# Reading a nanobody interface on a fimbrial biogenesis chaperone

The target is the fimbrial biogenesis chaperone from *Burkholderia glumae*.

Target sequence: MAARSSVGTSSDELCRVFELASKGTSADAPSQIHWRLIRAAGKQTLEGHNPTQYYISLVDVTLLSGPHKATADGGMIGPGETHAFPLSGEEIEAAGAKVHYTTVNDYGAFVDGETPVLPSGAALLK

Starting nanobody: QVQLQESGGGLVQAGGSLRLSCAASGSDVSNKAMGWYRQAPGKQREFVAISKGSLIIYAGSVKGRFTISRDNAKNTVYLQMNSLEPEDTAVYYCNVYDLGVQYWGQGTQVTVSA

Folding the sequences together gives this model.
């Protein structure tokens, strides 16, 4: 599907690539976000890069490492965009950390997912 | 436990406007996702608008005509509905998403006559 819908009159964002025949592809988009943990000046920020052609709406973003967590406000990540999610809570080490997120899909359903944070350096993660 | 009370529904002619309100009680909802869903007779419930912090999402069918807003001091979410069409006729439900649980109001009827 080339686009889902026009963005409407309240925004200059135009019709995104929409495709009902590719429904599984938009449902897979949140799991494809690349997450990096950035630390600077005593602050933690998650950066999420969306490599897909779909807008991804995230209502909850939580960085987890065992019992430790830090949370962020939600945000929307456009196609090919990187979005910064400032974190509040415990200081979390990137190694072994995961992002638990809640999205809203095209049908208004809340869909949870979990994705490992990319490591500092070149190590590959599953 | 959060409880939700919708108000503002009614009968309106096509092209008209209505403003729905949903007051939450029992918990502060200012940091939680809140939204509006609607269900027309014989149809599945569909999402209308969702708000969490600065994030706002509209269904394509209402974008440009409906505006969701919040007053966190009143623990309340609103839906301004303009340029109403007969196809907007439905029961409108307020929703809060909190820690994996969705809480629903009782709904308010909106009827748009031709």
């Amino acid at each position: 599907m080339a686009a889902r819908s026009s963005v409407g009159t309240s925004s200059d964002e135009l019709c995104r690539v929409f495709e009902l025949a590719s429904k599984g592809t938009s449902a897979d988009a949140p799991s494809q976000i690349h997450w990096r943990l950035i630390r600077a000046a005593g602050k933690q920020t998650l950066e999420g890069h969306n490599p897909t052609q779909y807008y991804i709406s995230l209502v909850d973003v939580t960085l987890l490492s065992g019992p430790h967590k830090a949370t962020a406000d939600g945000g929307m990540i456009g196609p090919g965009e990187t979005h910064a999610f400032p974190l509040s809570g415990e200081e979390i080490e990137a190694a072994g950390a995961k992002v638990h997120y809640t999205t809203v899909n095209d049908y208004g359903a809340f869909v949870d997912g979990e994705t490992p944070v990319l490591p500092s350096g070149a190590a590959l993660l599953k | 436990q959060v409880q939700l009370q919708e108000s503002g529904g009614g009968l309106v002619q096509a092209g008209g406007s209505l403003r729905l309100s949903c007051a939450a009680s029992g918990s502060d909802v200012s940091n939680k996702a809140m939204g509006w869903y609607r269900q027309a007779p014989g149809k599945q419930r569909e999402f209308v608008a969702i708000s969490k912090g600065s994030l706002i999402i509209y269904a394509g069918s209402v974008k440009g005509r409906f505006t969701i807003s919040r007053d966190n001091a009143k623990n309340t979410v609103y839906l301004q509905m303009n340029s109403l069409e007969p196809e907007d006729t439905a029961v409108y439900y307020c929703n809060v998403y909190d820690l994996g649980v969705q809480y629903w109001g009782q709904g308010t009827q909106v009827t748009v006559s031709a």

Every structure and every outcome below is computed, not measured, so the binding effects are plausible predictions and no more. Residues are numbered sequentially along each chain shown, not by an antibody scheme.

## CDR2 and its neighbours

The starting design is the current lead. What happens when one variant carries A33V in CDR1 together with G53K and I57V in CDR2?

The predicted effect is positive, by a plain margin, and all three substitutions are carried forward. The binder's A33 rests on the target's F110; V33 reaches V59 as well. G53 has no steady partner, whereas K53 forms a salt bridge with the target's D73. V57 only grazes S57, M76 and V104, a looser hold than I57 had on S57 and V104. The pose shifts, and the binder's Y97 loses its hydrogen bond to D112. The new pairing of opposite charges probably helps, but the three substitutions are not separated.

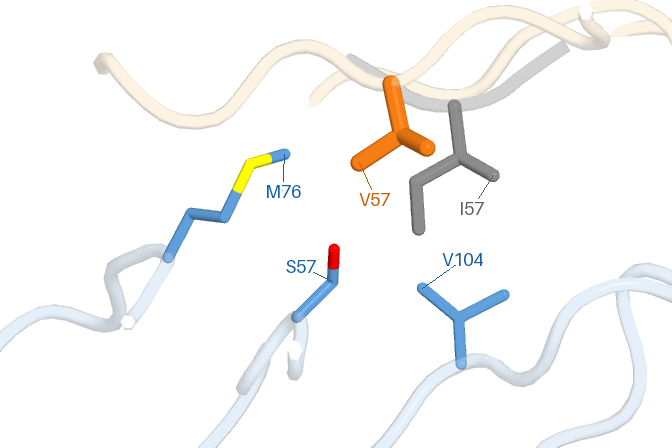
Close-up of I57V, with the target's S57, M76 and V104 in blue, the old side chain in gray and the new one in orange. These views use one predicted model apiece and draw its polar contacts as dashes; some don't hold up in repeat predictions, and the text doesn't count them.

Next comes Y58I/N95Y, one substitution in CDR2 and one in CDR3. Does the current lead gain from a nonpolar residue at 58 and an aromatic one at 95?

For this pair the predicted effect is strongly negative, and the lead stays as it is. Before the change, the binder's Y58 has no steady contact with the target and N95 only brushes F110. Afterwards the model cannot place the binder with confidence, so there are no new contacts to read. So little contact at either position beforehand leaves the size of the drop unexplained.

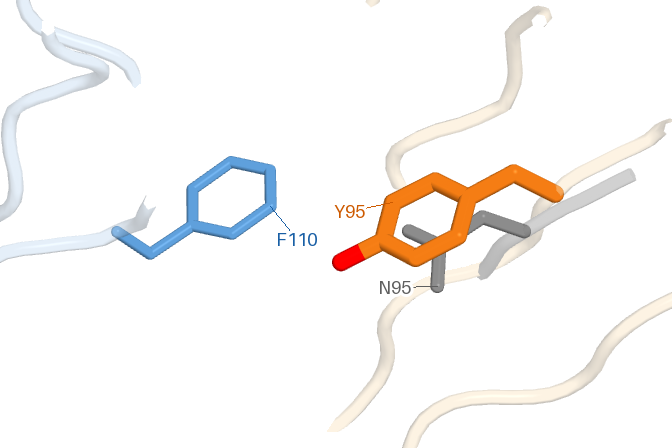
Close-up of N95Y, with the target's F110 drawn.

How does the lead respond to K53Q/L55H, two polar replacements in CDR2?

The predicted effect is strongly negative, and neither substitution is kept. In the lead, the binder's K53 pairs with the target's D73 while L55 lies against V59 and G75. The variant has no trustworthy placement, so the fate of those contacts is unknown. One likely factor is that glutamine, being uncharged, cannot form a salt bridge with D73. The part played by H55 cannot be told apart from it.

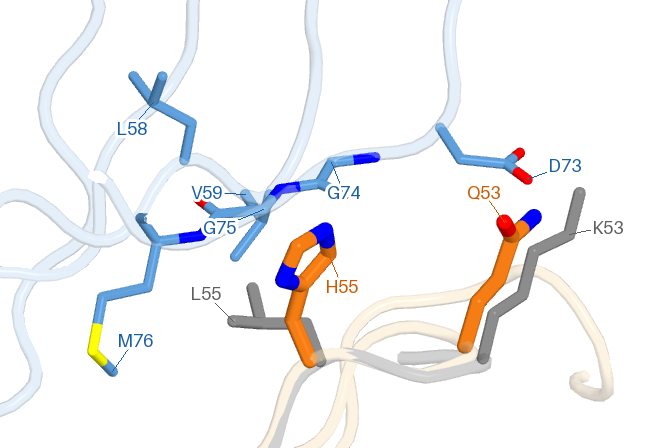
Close-up of L55H and K53Q, the variant laid onto the earlier design's pose, with the target's L58, V59, D73, G74, G75 and M76 drawn.

V57I/Q102E puts isoleucine back at 57 in CDR2 and a negative charge at 102 in CDR3. Is the lead better for it?

No: the predicted effect is strongly negative, and V57 and Q102 remain. Yet the listed contacts hardly change. The binder's I57 grazes the target's S57, M76 and V104 just as V57 does, and E102 rests on F110 as Q102 does. The pose shifts, but these contacts do not explain so large a loss.

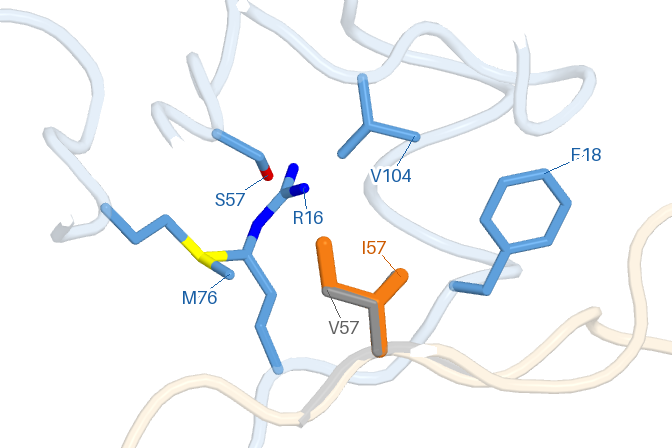
Close-up of V57I, the old binder laid onto the new pose, with the target's R16, F18, S57, M76 and V104 drawn.

## Positions 55, 58 and 97

Now Y58I returns, this time with Y97H in CDR3. Can histidine do tyrosine's work at 97?

The predicted effect is strongly negative, so the lead is unchanged. Histidine itself looks capable: the binder's H97 still lies against the target's T102 and F110, and it hydrogen-bonds to D112, which Y97 in the lead does not. Meanwhile I58 touches V17 and makes a backbone-to-backbone hydrogen bond with F18. The whole pose is different, however, and the added contacts do not account for the worse result.

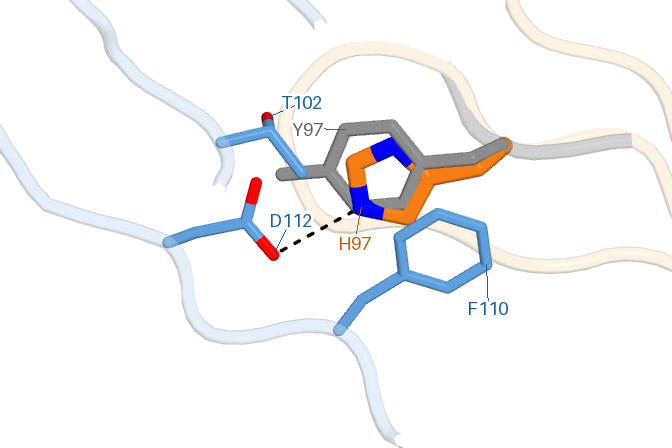
Close-up of Y97H, the old binder laid onto the new pose, with the target's T102, F110 and D112 drawn.

What if Y58I is paired instead with L55Y, which places a larger, aromatic side chain in CDR2?

Once more the predicted effect is strongly negative, and L55 and Y58 stay. By contact alone this is surprising. The binder's L55 touches the target's V59 and G75; Y55 keeps both, adds F18, L58 and G74, and hydrogen-bonds to S57. I58 again meets V17 and F18. The binder sits in a different pose, which suggests that extra local contact does not make up for a changed placement.

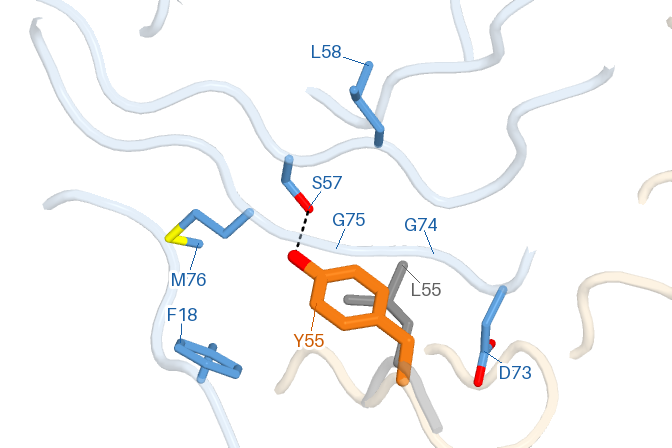
Close-up of L55Y, the old binder laid onto the new pose, with the target's F18, S57, L58, D73, G74, G75 and M76 drawn.

K53S/L55F/Y97N changes two CDR2 positions and one in CDR3. Do a small polar residue, a larger nonpolar one and an amide suit the lead?

The predicted effect is negative, plainly so, and nothing is carried forward. The binder's S53 keeps a hydrogen bond to the target's D73 but not the salt bridge. F55 adds L58 and G74 to the contacts L55 makes. N97 bonds to D112 and holds F110, but lets go of T102. As the pose shifts, V33 gains D60, and both Y37 and I50 gain F110, while F47 loses Y107 and K52 loses its hold on V59. Losing the charge at 53 may contribute, since serine can offer D73 only a neutral partner.

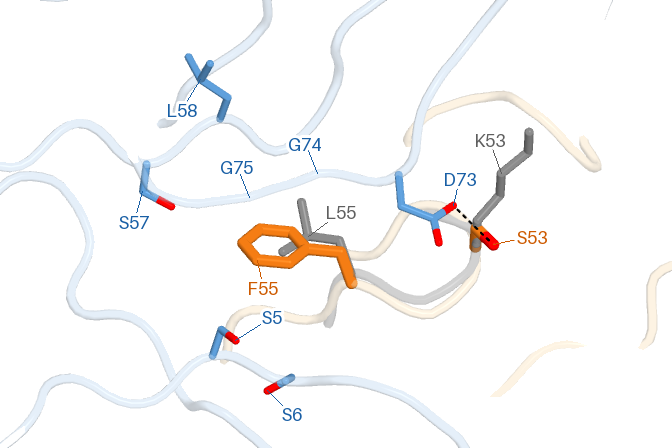
Close-up of L55F and K53S, the old binder laid onto the new pose, with the target's S5, S6, S57, L58, D73, G74 and G75 drawn.

## CDR1 and CDR3 over F110

V33A/L55K/Y97Q touches all three CDRs. What becomes of the lead with the starting alanine back at 33, a charge at 55 and an amide at 97?

The predicted effect is strongly negative, and the lead holds. The binder's V33 lies on the target's V59 and F110, L55 on V59 and G75, and Y97 on T102 and F110. None of these can be followed into the variant, whose placement is too uncertain. A plausible contributor is K55, a charged side chain where leucine meets nonpolar V59, though the blame cannot be divided among the three.

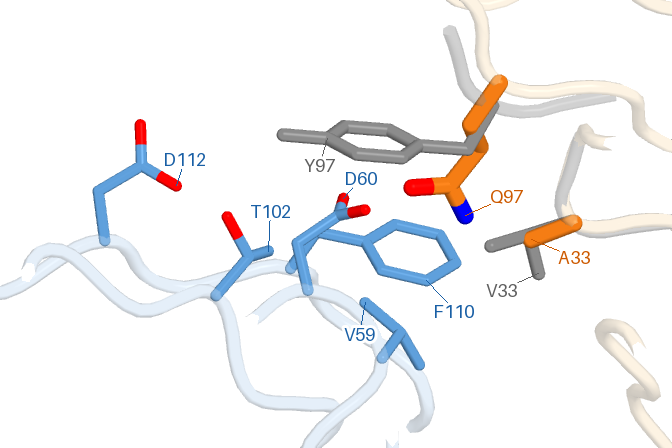
Close-up of Y97Q and V33A, the variant laid onto the earlier design's pose, with the target's V59, D60, T102, F110 and D112 drawn.

Would V33E/Y97F serve better, with an acid in CDR1 and a ring without its hydroxyl in CDR3?

It would not; the predicted effect is strongly negative, and both residues revert to the lead's. The binder's V33 rests on the target's V59 and F110, beside Y97, which covers T102 and F110. The model offers no dependable pose for the variant. Since F97 keeps the aromatic ring, the negative charge that E33 brings to a nonpolar contact is the likelier problem, but that is an inference.

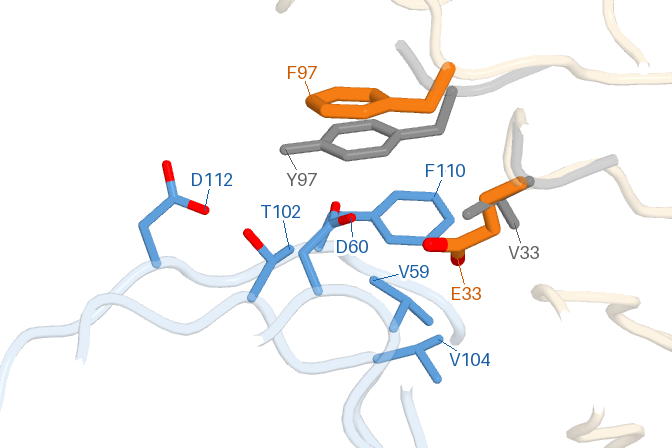
Close-up of V33E and Y97F, the variant laid onto the earlier design's pose, with the target's V59, D60, T102, V104, F110 and D112 drawn.

V33Y/K53Y/N95V places tyrosine in both CDR1 and CDR2, and valine in CDR3. Does the lead improve?

The predicted effect is strongly negative, and all three substitutions are dropped. In the lead, the binder's V33 touches the target's V59 and F110, K53 pairs with D73, and N95 grazes F110. No reliable new contacts can be given. Tyrosine at 53 is neutral, so losing the salt bridge is a reasonable partial explanation.

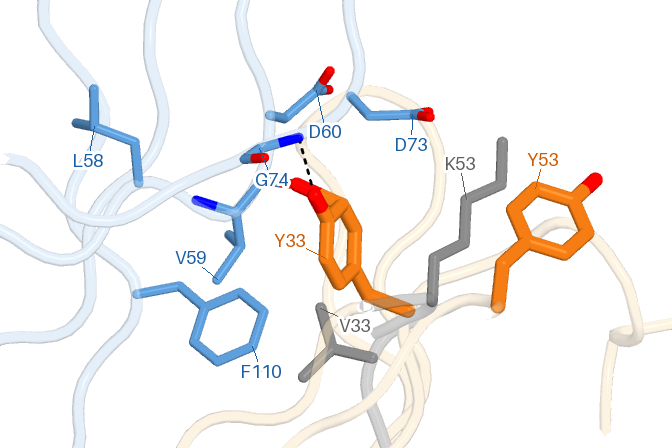
Close-up of V33Y and K53Y, with the target's L58, V59, D60, D73, G74 and F110 drawn.

## K52 and the V59–D60 strand

What does the lead make of K52I/Y58M/Y97T, which swaps a lysine and a tyrosine in CDR2 and another tyrosine in CDR3?

The predicted effect is strongly negative, leaving the lead untouched. The binder's K52 does several jobs: its side chain hydrogen-bonds to the backbone of the target's V59, lies against that residue, and forms a salt bridge with D60. Y97 covers T102 and F110, while Y58 has no steady partner. The variant cannot be placed securely. Isoleucine has no charge to offer D60, which probably matters, though the other two substitutions may matter too.

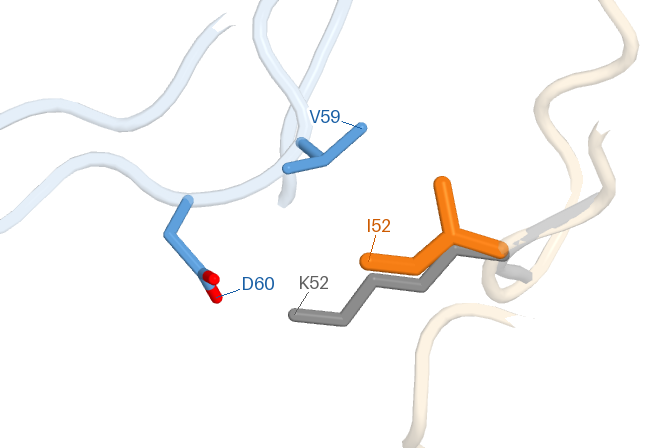
Close-up of K52I, the variant laid onto the earlier design's pose, with the target's V59 and D60 drawn.

L55W/Y97V enlarges a CDR2 side chain and shrinks one in CDR3. Is that a good trade?

The predicted effect is strongly negative, and L55 and Y97 are retained. L55 of the binder sits on the target's V59 and G75, and Y97 on T102 and F110. How W55 and V97 would sit is unclear, because the predicted placement is not dependable. Valine has no aromatic ring to set against F110, a possible reason for part of the loss.

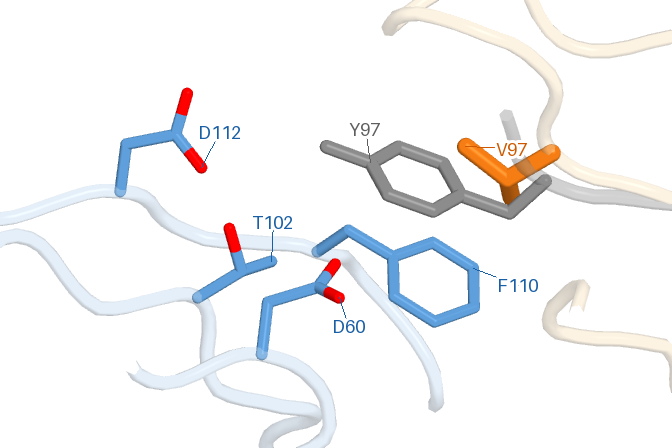
Close-up of Y97V, the variant laid onto the earlier design's pose, with the target's D60, T102, F110 and D112 drawn.

## CDR1 and the edges of the loops

V33I/Y58H pairs a modest enlargement in CDR1 with a polar ring in CDR2. Does the lead tolerate it?

Even here the predicted effect is strongly negative, and neither substitution is adopted. The binder's V33 contacts the target's V59 and F110, and Y58 touches nothing steadily. The variant yields no pose worth reading. Isoleucine is nonpolar like valine, so polarity at 33 is not the issue, and the contacts leave the cause open.

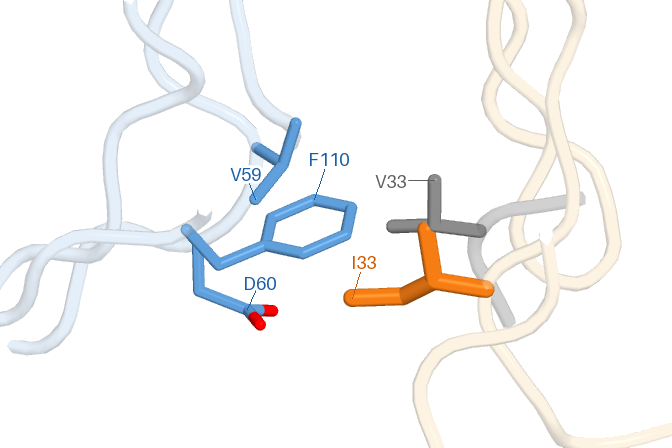
Close-up of V33I, with the target's V59, D60 and F110 drawn.

And V33E/Y58F, where the acid at 33 comes with a phenylalanine that differs from tyrosine only by a hydroxyl?

The predicted effect is strongly negative, and the lead survives. As before, V33 is the binder residue resting on the target's V59 and F110, and Y58 has no steady contact. The modelled placement is again unreliable. A charge set against nonpolar side chains is a likely contributor, although F58 is not ruled out.

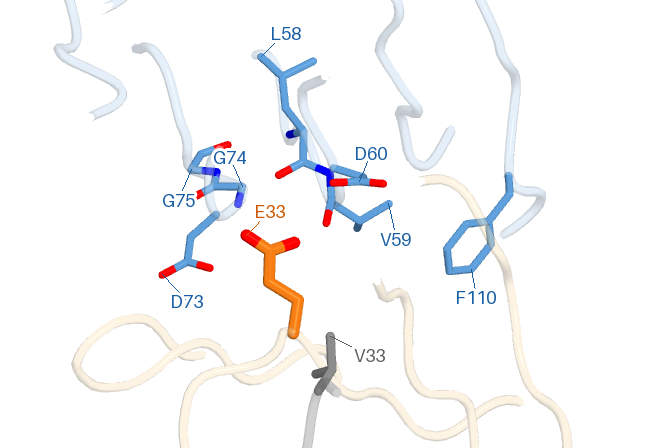
Close-up of V33E, with the target's L58, V59, D60, D73, G74, G75 and F110 drawn.

K32M/L99K removes a lysine from CDR1 and adds one in CDR3. What does this exchange do to the lead?

The predicted effect is positive, again by a plain margin, and both substitutions are carried forward. Neither the binder's K32 nor its L99 has a steady contact with the target, and the same is true of M32 and K99. The contacts therefore do not explain the gain, and the pair does not show which substitution brings it.

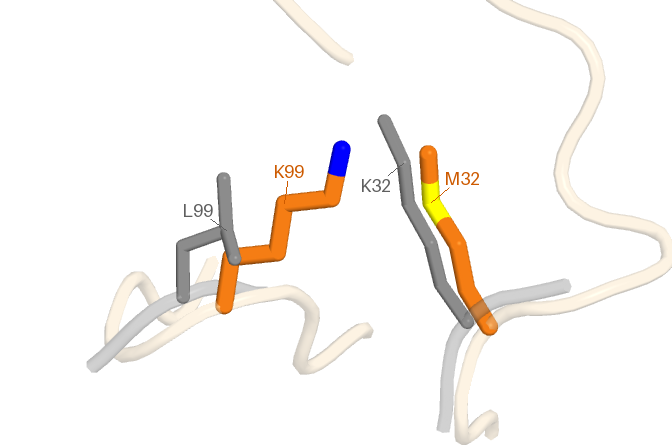
Close-up of K32M and L99K, with no target residue close enough to be drawn.

## CDR2 and CDR3 together

With M32 and K99 now in the current lead, how does K52Y/L55I/Y97V fare?

The predicted effect is strongly negative, and the lead keeps K52, L55 and Y97. The binder's K52 holds the target's V59 and D60, L55 rests on V59 and G75, and Y97 on T102 and F110. The variant gives no firm pose to compare. Tyrosine at 52 cannot replace lysine's positive charge opposite D60, which may be part of the trouble.

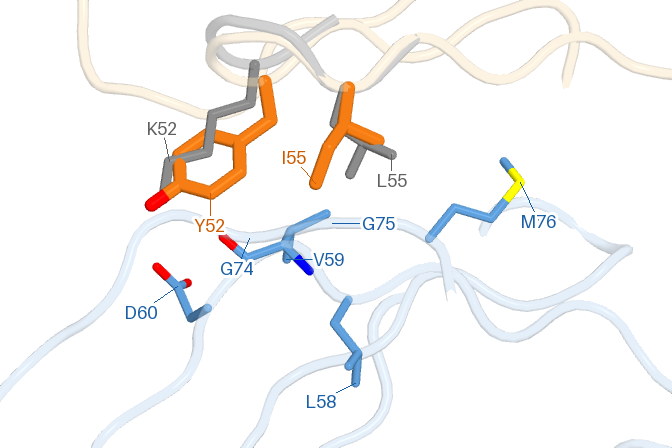
Close-up of L55I and K52Y, the variant laid onto the earlier design's pose, with the target's L58, V59, D60, G74, G75 and M76 drawn.

N95G/Y97V trims two side chains in CDR3. Can the loop afford it?

Apparently not: the predicted effect is strongly negative, and both substitutions are rejected. N95 of the binder merely brushes the target's F110, whereas Y97 lies on both F110 and T102. No confident new arrangement emerges. Removing the aromatic ring at 97 is the more natural suspect, but G95 is changed at the same time.

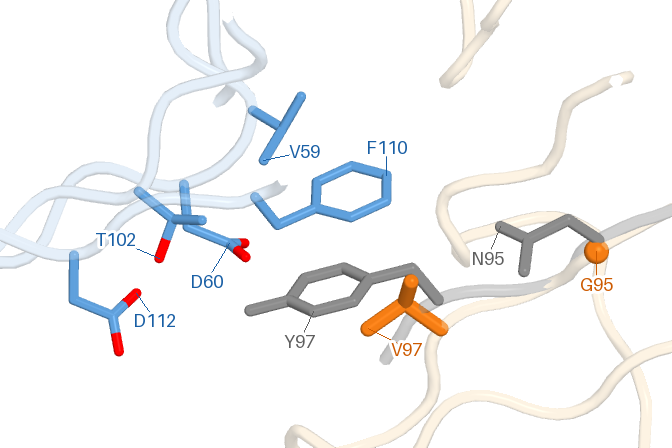
Close-up of Y97V and N95G, the variant laid onto the earlier design's pose, with the target's V59, D60, T102, F110 and D112 drawn.

L55F/V57I/Y97F makes three nonpolar choices across CDR2 and CDR3. Do they suit the lead?

The predicted effect is strongly negative, and none is kept. The binder's F55 stays on the target's V59 but exchanges G75 for G74. I57 touches L20 and S57, and no longer M76 or V104. F97 retains both T102 and F110. The pose shifts, and the modest changes in contact do not fully explain the loss.

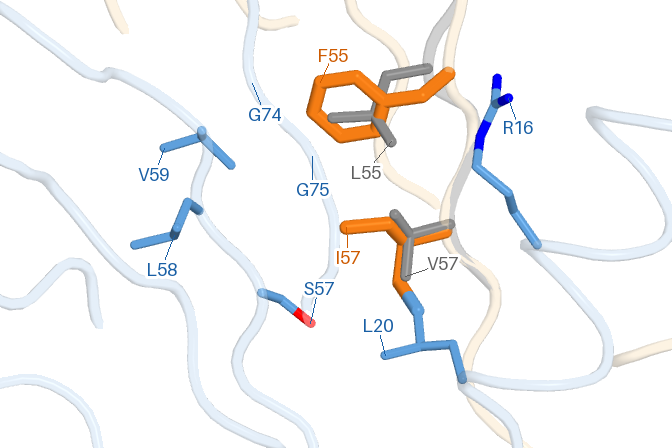
Close-up of L55F and V57I, the old binder laid onto the new pose, with the target's R16, L20, S57, L58, V59, G74 and G75 drawn.

V33L/K52V/V57Y alters one CDR1 position and two in CDR2. Does it move the lead forward?

The predicted effect is strongly negative, and the lead stands. In it, the binder's V33 meets the target's V59 and F110, K52 grips V59 and D60, and V57 grazes S57, M76 and V104. The variant's own contacts cannot be read with confidence. Valine at 52 is uncharged, so losing the pairing with D60 is a probable factor, alongside whatever L33 and Y57 do.

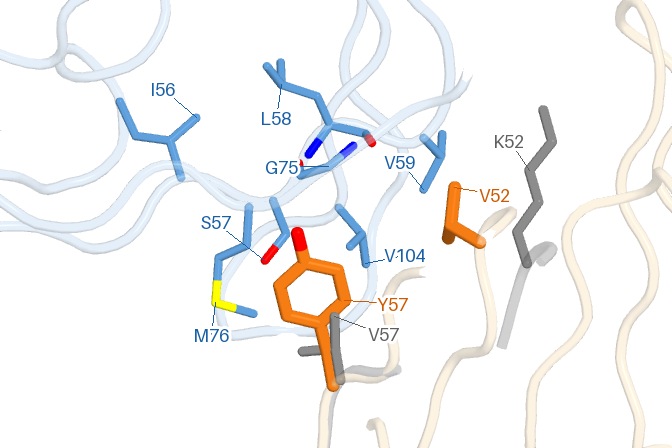
Close-up of V57Y and K52V, the variant laid onto the earlier design's pose, with the target's I56, S57, L58, V59, G75, M76 and V104 drawn.

The best design overall is therefore the starting nanobody with K32M, A33V, G53K, I57V and L99K. Against the start, its predicted effect is strongly positive, and its modelled interface is held with moderate confidence.

Final design: QVQLQESGGGLVQAGGSLRLSCAASGSDVSNMVMGWYRQAPGKQREFVAISKKSLIVYAGSVKGRFTISRDNAKNTVYLQMNSLEPEDTAVYYCNVYDKGVQYWGQGTQVTVSA

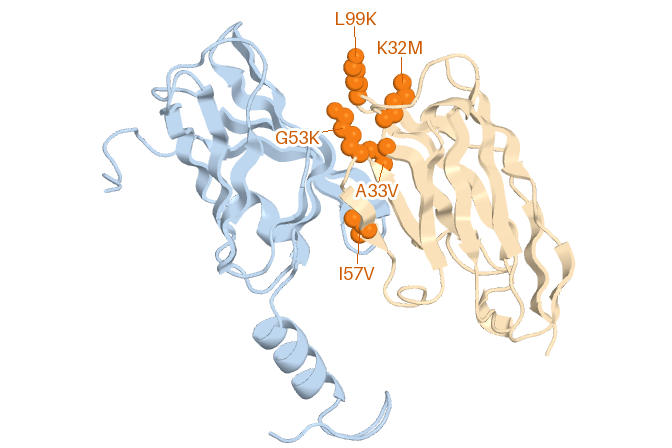
The whole final complex, target pale blue and binder pale orange, with the side chains that differ from the start as orange spheres.

## What this target wants from a binder

The predictions favor two lysines in CDR2. K52 faces the target's V59 and D60, and K53 faces D73. Every replacement tried at either position is uncharged and sits in a losing variant, always with partners, so a positive charge at both is a well-supported preference rather than a proven need.

Around the target's V59 and F110, they favor a small nonpolar side chain at 33. Valine arrives in a winning variant; alanine, glutamate, tyrosine, isoleucine and leucine all appear in losing ones. Leucine at 55 is likewise best left alone: polar, charged, aromatic and branched replacements all lose in company, even when some gain contacts.

At 97, tyrosine covers T102 and F110. Variants without an aromatic ring there lose, but so do those with phenylalanine or histidine, so the ring alone may not be enough. Valine at 57 is kept, though its contacts are light. Positions 58 and 95 show little contact, yet every variant that changes them loses; the predictions favor leaving them as they are, for reasons that remain unclear.

The binder's Y37 and F47, at the target's G108 and Y107, and I50, at V104, are never substituted, so their importance is inferred from contact only. What to avoid, on this evidence, is an acid at 33, a neutral residue at 52 or 53, and the assumption that more contacts mean a better predicted binder. The gain from M32 and K99, away from the target, is a reminder that contacts do not tell the whole story.